Mutating a nanobody against a peptidase M15A domain

The target is the peptidase M15A C-terminal domain-containing protein from a Candidatus Aminicenantes bacterium.

Target sequence: MKLKHGVSIAGCNKEILVAKDVAEKLWKTNGQELVITAGTETPAVHKENSRHAYGDALDLRIKYFNVEVQVEVAEKLQAILFTISDRYYVKLHGSHIHVQWK

Starting nanobody, numbered sequentially along the chain: QVQLQESGGGLVQAGGSLRLSCAASGTIRSINIMGWYRQAPGKERELVAGIFRDGYTYYADSVKGRFTISRDNAKNTVYLQMNSLKPEDTAVYYCAVFPLAPGGFRIEDAYWGQGTQVTVSS

Predicted starting complex, target first:
């Protein structure tokens, strides 16, 4: 696992660190080291950023995958996390996957 | 629709091994995930391990390196090999299957077995 320059996971809650570990294994299975592109360094200026600032969300880099693999890892991440708890939320965006604990 | 039959539970000494099986019968096309959960007295049911149809596996941290999940797609059967058992592993173990449904799957759409008791004595 690597952090994009300026990204922090200090202060992340245990539930989102579980999601990080699940994602890390999924990325490794697809031949890729996980890169985290947003974490707790994100300021809680408005409520749209507050889950990151409180340590309950991460953004995951996907651009090194083709689109088919991006969809596959997002769906598998969502399915695995759902079998652990229905409080996880996973969203595939154009440049990243957002994962959070609700 | 789908019936699940667990077997292989029992009483074992700490450090011992057990192998659980769960056979799924009925209308079981498109089963995406098969898994094992456990519930100890006074605790919530927790995930132990899951396996996708393609063979991808995942485990709770508390059992990693000790337990191995596997499946036989031809028999619609999932197995849990439990090694190095500890008293903390004492629980009722439940098999679950999650069918592949249009638009994903939901926990309420899962099929559950009746459970098998595993007791690990010190």

All structures and binding effects described here are computed, and none has been measured.

The first design carries Y58V in CDR2 and F98N in CDR3, and it ranks lower than the starting nanobody. Y58 originally lies against target I80 and hydrogen bonds to target T83, which F98 also touches. Valine reaches target A79 and T83 but cannot make the hydrogen bond, and N98 has no stable partner. The nanobody shifts, gaining a hydrogen bond from its N32 to target E75 but losing one from its Y37 to the backbone of target T83. Its E44 also approaches the like-charged target D86. Either mutation could be responsible, and the starting sequence remains the template.

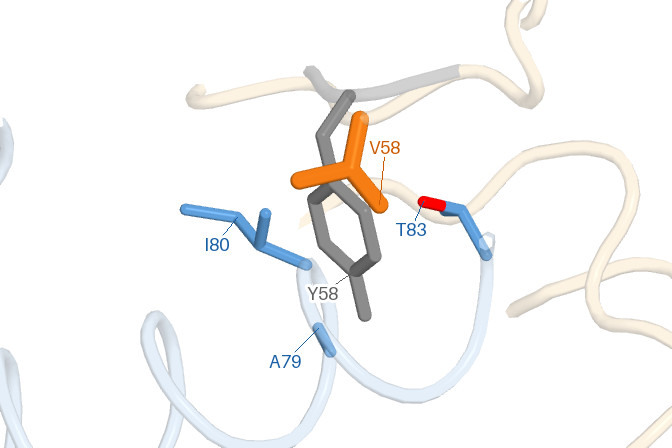
Y58V near target A79, I80 and T83, with the old binder laid onto the new pose; in close-ups the old side chain is gray, the new one orange and target residues blue. The close-ups each come from a single predicted structure, whose polar contacts are dashed; the text follows the consensus of the predictions, so the two can differ.

Combining T57P in CDR2 with A101K in CDR3 is predicted to be beneficial. The backbone of T57 had formed a hydrogen bond to target K25, and proline makes no steady contact in its place. Position 101 stays clear of the target as either alanine or lysine, and the nanobody's Y56 loses touch with target I80. These contacts do not explain the gain. The design becomes the template, with both mutations carried forward.

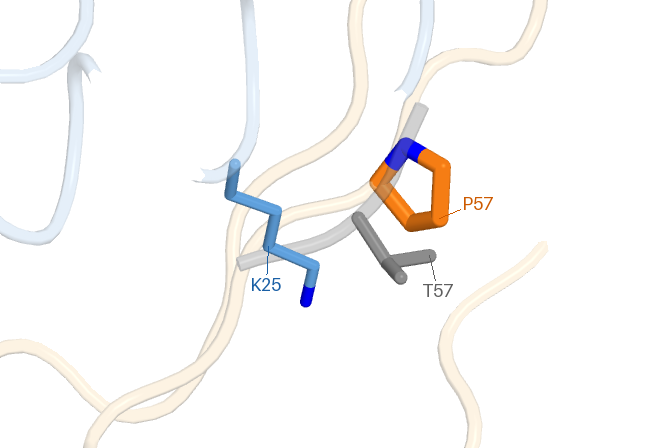
T57P beside target K25.

Y56P in CDR2 together with F105L in CDR3 is strongly disfavored by the calculation. In the template, Y56 rests against target L26, T29 and K76, bridging two helical segments, while F105 covers target A79, F82 and T83. The mutant cannot be placed reliably on the target, so its contacts are unknown. Removing two aromatic rings probably costs much buried surface, and proline may also distort CDR2.

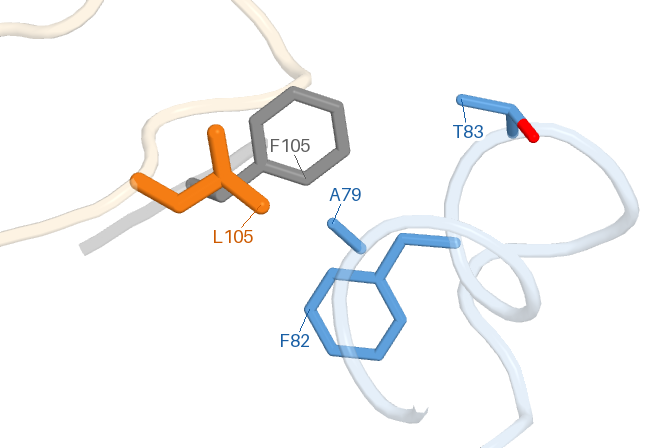
F105L with target A79, F82 and T83, the variant overlaid on the template's pose.

The pair F52R and F98Y ranks far lower than the template. F52, in CDR2, sits on target K76, A79 and I80, and F98 meets target T83. No dependable complex is predicted for the mutant. Arginine would put a positive charge on a largely nonpolar patch beside a lysine, which seems more disruptive than adding a hydroxyl at position 98, but the two effects are not separated.

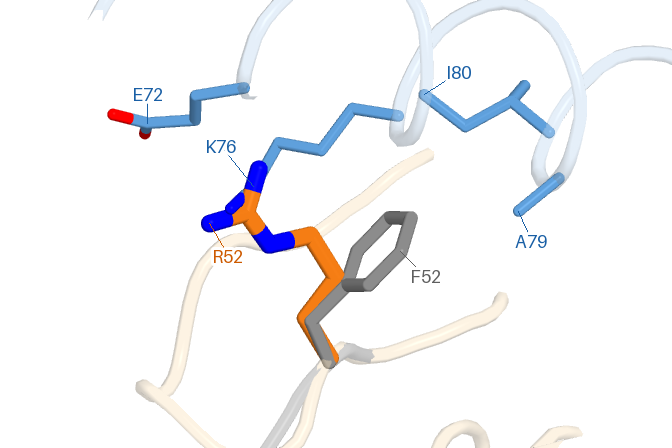
F52R among target E72, K76, A79 and I80, superposed on the template's pose.

With I33Y in CDR1 and F98Q in CDR3, the design is far inferior by the score. The template's I33 touches target A79 and its F98 touches target T83, about one helical turn along. The mutant's binding mode is uncertain. Tyrosine may be too bulky for the space over the alanine, or glutamine too polar to stand in for the phenyl ring.

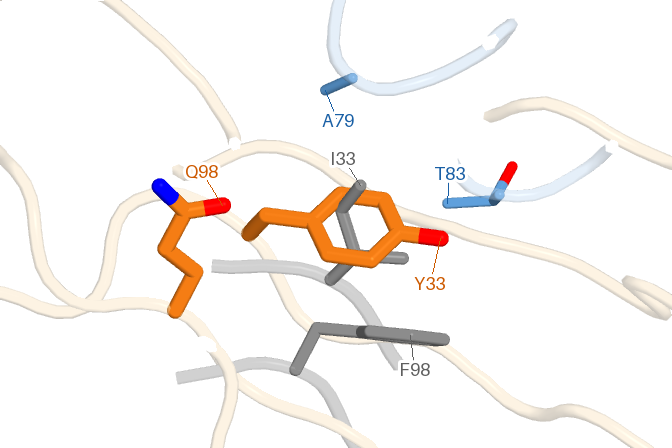
I33Y and F98Q opposite target A79 and T83.

Y58M with F105W is predicted to be highly deleterious. Y58 supplies nonpolar contact with target I80 and T83 as well as a hydrogen bond to T83, and F105 lies over target A79, F82 and T83. The calculation finds no convincing placement for the mutant. Methionine lacks the hydroxyl of tyrosine, and tryptophan needs more room than phenylalanine, so lost bonding and crowding are both possible causes.

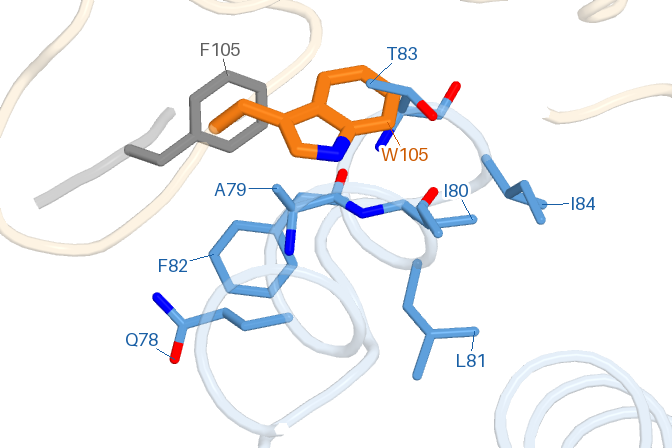
F105W beside target residues Q78 through I84, overlaid on the template's pose.

The calculation strongly disfavors I33T combined with Y56E. These mutations replace the side chains that cover target A79 and the target L26, T29 and K76 patch, respectively, and the resulting complex is too uncertain to interpret. Both new residues are smaller and more polar than the old ones, which probably suits these surfaces poorly.

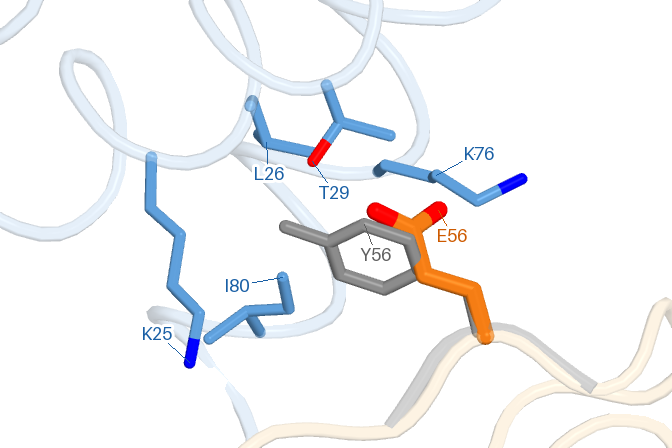
Y56E with target K25, L26, T29, K76 and I80, superposed on the template's pose.

The single mutation G104T in CDR3 ranks higher than the template. Neither glycine nor threonine makes a lasting contact with the target, but the neighboring residues rearrange. The nanobody's F105 leaves target A79, F82 and T83 for E75, while its I107 gains contact with target A79. Threonine allows fewer backbone conformations than glycine, so the benefit may come from reshaping the loop. G104T joins T57P and A101K in the template.

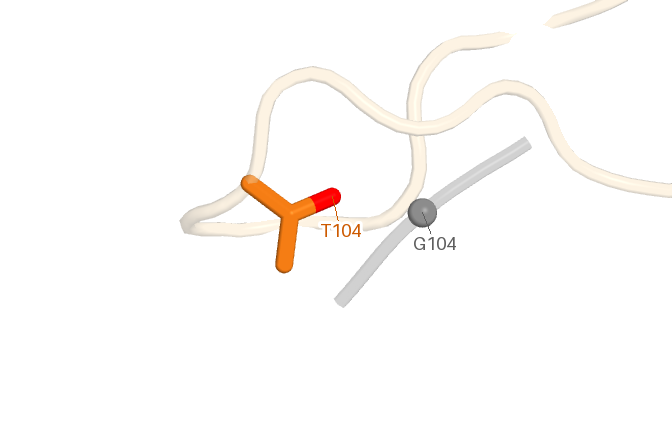
G104T, with the old binder laid onto the new pose and no target residue near enough to draw.

Y58H is predicted to be deleterious. Like tyrosine, histidine touches target I80 and hydrogen bonds to target T83. The nanobody even gains contacts, from L47 to target T83 and from Y56 to target I80, so the contacts alone do not account for the decline. The smaller, more polar ring may cover the isoleucine less well. Keeping the same partners need not preserve the quality of an interaction.

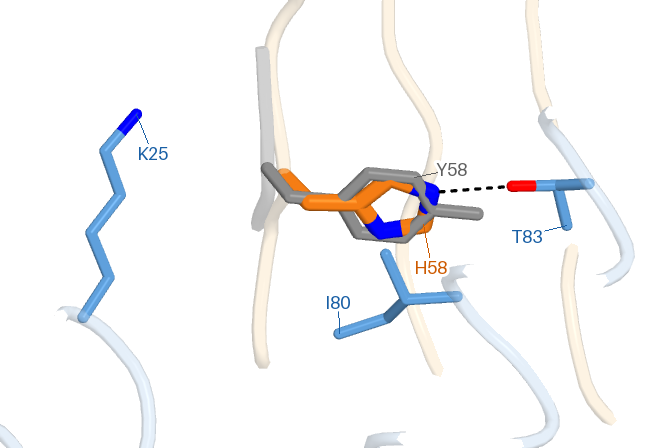
Y58H near target K25, I80 and T83.

Y56Q on its own is far inferior by the score. Glutamine stays against target K76 and adds a hydrogen bond to it, but gives up the contacts that tyrosine makes with target L26 and T29. An exposed hydrogen bond has to compete with water, and here it apparently cannot repay the loss of a ring spanning both helical segments.

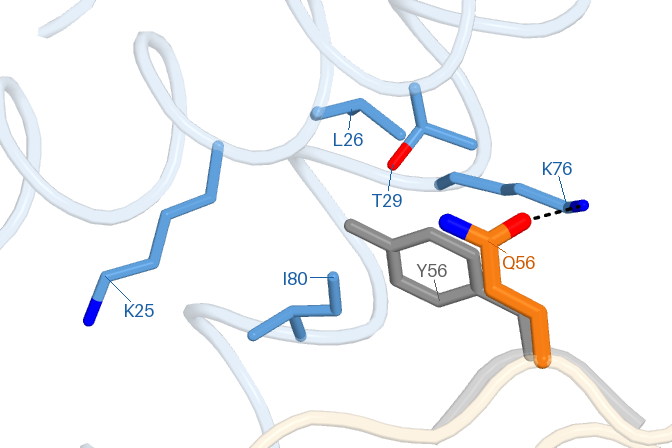
Y56Q with target K25, L26, T29, K76 and I80.

Y56E, this time alone, ranks far lower than the template. Glutamate forms a salt bridge with target K76, but the tyrosine's nonpolar contacts with target L26, T29 and K76 disappear. Charge complementarity thus seems a poor substitute for broad coverage at this site. The result also shows that Y56E could have been enough to cause the earlier decline when it was paired with I33T.

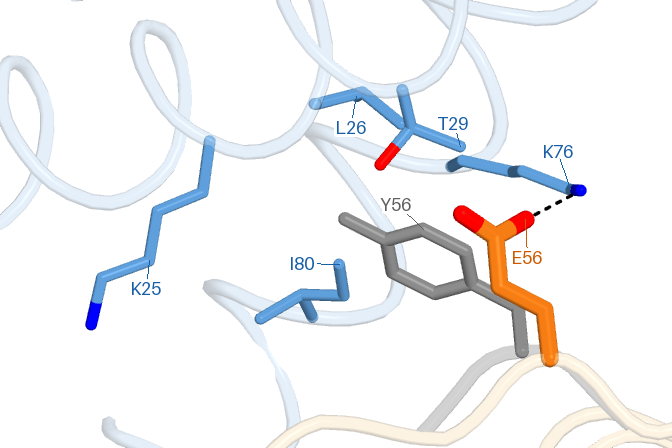
Y56E facing target K25, L26, T29, K76 and I80.

Pairing Y56Q with I107Y in CDR3 is disfavored by the calculation. Q56 again touches and hydrogen bonds to target K76 while leaving target L26 and T29 uncovered. Y107 meets target A79 and F82, just as isoleucine does. The penalty is smaller than for Y56Q alone, which suggests that the tyrosine partly compensates, perhaps by offering more surface to target F82. The template nevertheless stays as it is.

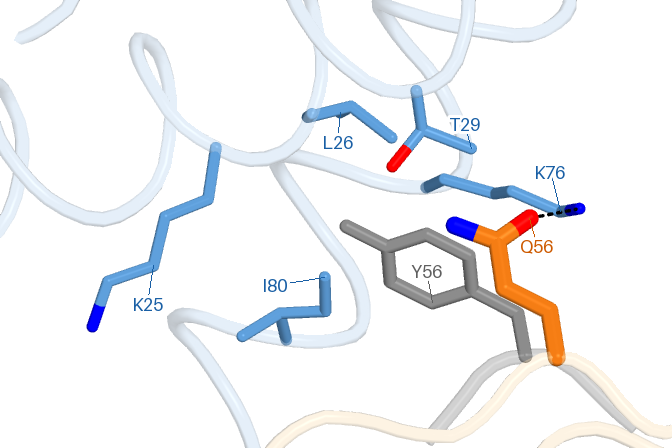
Y56Q, from the double mutant, with target K25, L26, T29, K76 and I80.

I107T is predicted to be neutral. Threonine, branched like isoleucine but shorter and more polar, keeps the contact with target F82 and loses the one with target A79. That second contact therefore appears to contribute little, and position 107 seems fairly tolerant. The template retains isoleucine.

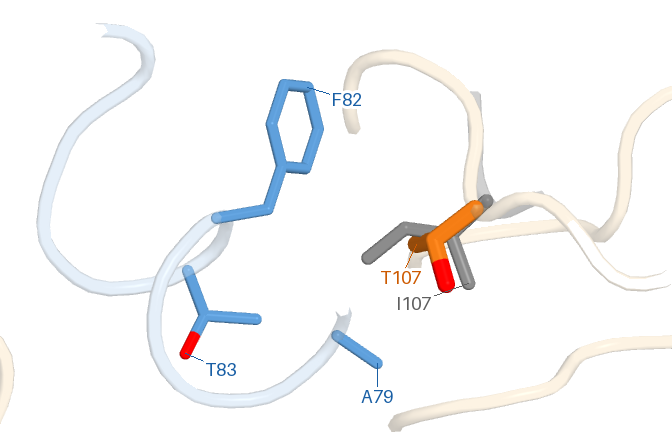
I107T beside target A79, F82 and T83.

The design with P57E and F105G is superior by the score. Proline only grazes target K25, whereas E57 restores the backbone hydrogen bond to it seen in the starting nanobody. Glutamate also has a charge complementary to the lysine, although no salt bridge is modelled. F105 has been resting on target E75, which glycine scarcely reaches, so this ring seems dispensable in the rearranged loop. The gain cannot be assigned to either mutation alone. Both are kept, and the template now carries E57, K101, T104 and G105.

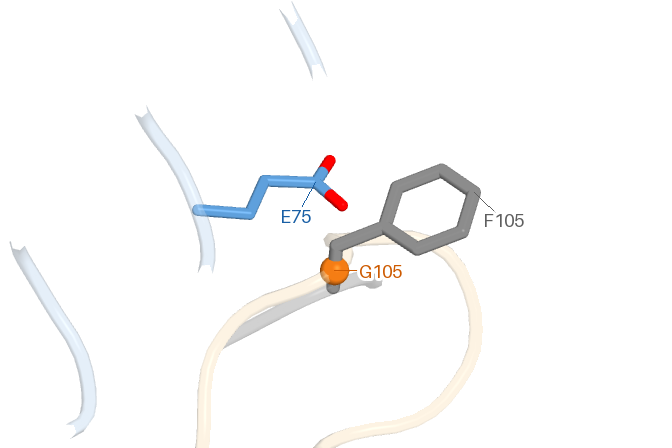
F105G next to target E75.

F52G with D54Q, both in CDR2, is predicted to be severely deleterious. In the template, F52 covers target K76, A79 and I80, and D54 forms a salt bridge with target K76 while lying near the like-charged target E72. The mutant has no trustworthy docked position. Glutamine would relieve the repulsion but sacrifice the salt bridge, and glycine would leave a gap where the ring was. Either loss could outweigh the relief.

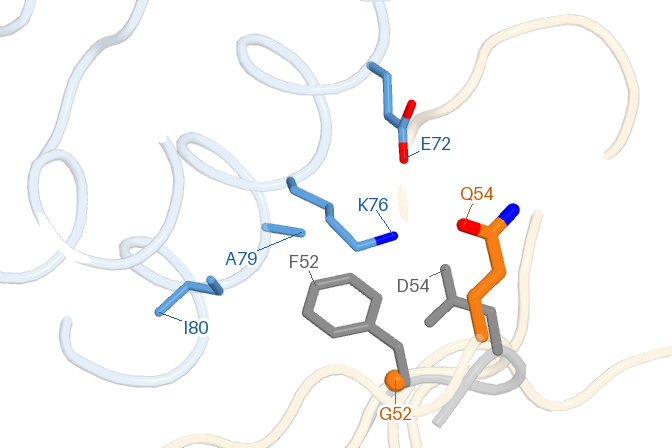
D54Q and F52G with target E72, K76, A79 and I80, overlaid on the template's pose.

I31K in CDR1 combined with E57P ranks about level with the template. I31 has no regular partner, whereas lysine reaches target E75 and forms a salt bridge. Proline at position 57 again loses the backbone hydrogen bond to target K25. A gain and a loss may cancel, or both interactions may be minor. Neither mutation is retained.

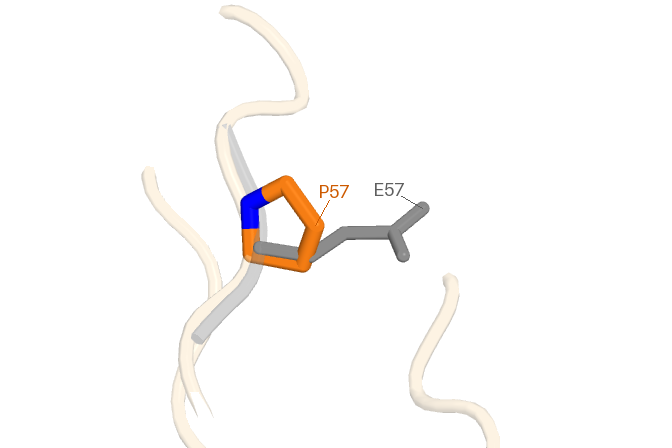
E57P, with no target residue close enough to be shown.

F52R together with Y56W is heavily disfavored by the calculation. The template's two rings share target K76 and I80, with F52 extending to target A79 and Y56 to target L26 and T29. No reliable arrangement emerges for the mutant. Both designs containing F52R fare very poorly, which casts suspicion on the arginine and leaves open whether tryptophan alone could serve at position 56.

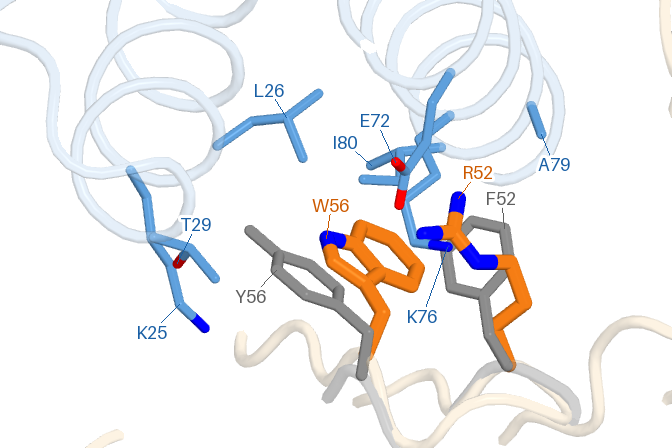
Y56W and F52R with target K25, L26, T29, E72, K76, A79 and I80, superposed on the template's pose.

Y58P ranks far lower than the template. It removes the tyrosine that lies on target I80 and hydrogen bonds to target T83, and the predicted complex becomes unreliable. Proline offers neither the reach nor the hydroxyl, and it may also disturb the local backbone. This would explain why it costs more than histidine, which preserves both interactions.

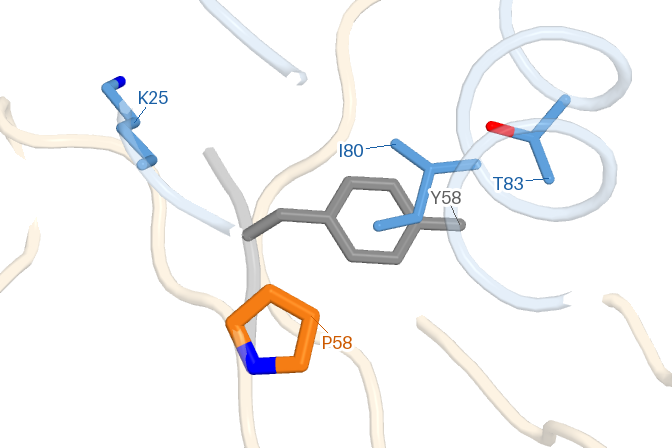
Y58P near target K25, I80 and T83.

Y56V with E108K in CDR3 is far inferior by the score. Of the target residues that tyrosine covers, L26, T29, K76 and I80, valine retains only K76. Position 108 just brushes target F82 with either charge. The nanobody's Y37 gains contact with target T83, but its E57 loses the backbone hydrogen bond to target K25. The charge reversal may contribute, yet the outcome fits the glutamine and glutamate results at position 56 and suggests that a small nonpolar residue cannot replace the ring either.

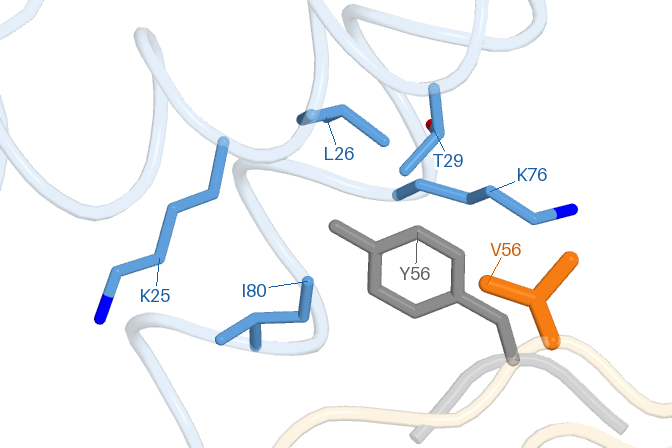
Y56V with target K25, L26, T29, K76 and I80.

The best design overall is the template obtained with P57E and F105G. It differs from the starting nanobody by T57E, A101K, G104T and F105G, ranks far higher, and has a confidently predicted interface.

Final sequence: QVQLQESGGGLVQAGGSLRLSCAASGTIRSINIMGWYRQAPGKERELVAGIFRDGYEYYADSVKGRFTISRDNAKNTVYLQMNSLKPEDTAVYYCAVFPLKPGTGRIEDAYWGQGTQVTVSS

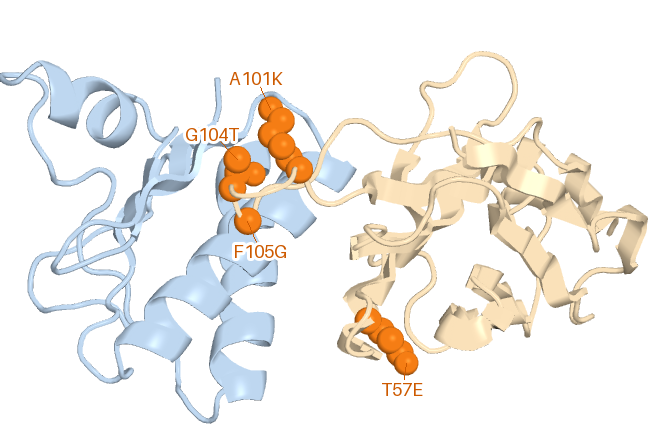
The final complex, with the target pale blue, the nanobody pale orange and the side chains that differ from the start shown as orange spheres.

For this target, the predictions favor a binder that lays aromatic side chains across the helical surface formed by K76, A79, I80 and T83 and the adjoining L26 and T29. CDR2 does most of this work. The clearest evidence is for Y56, which spans both helical segments, and Y58, which covers target I80 and hydrogen bonds to target T83. F52 also appears important, as do the nonpolar I33 and F98 over target A79, F82 and T83, although these three are only ever mutated in pairs. Around them, D54 pairs with target K76 and the backbone of E57 bonds to target K25. In the framework, Y37 bonds to the backbone of target T83 and L47 meets target I84, and neither is varied.

The calculation disfavors trading the central rings for smaller, polar or charged side chains, or for proline, even when a new hydrogen bond or salt bridge results. It is more permissive at the margins, where position 107 accepts threonine, and the favored mutations lie at position 57 and in the CDR3 stretch from 101 to 105. The predictions therefore favor preserving the aromatic core and adjusting the loop residues around it.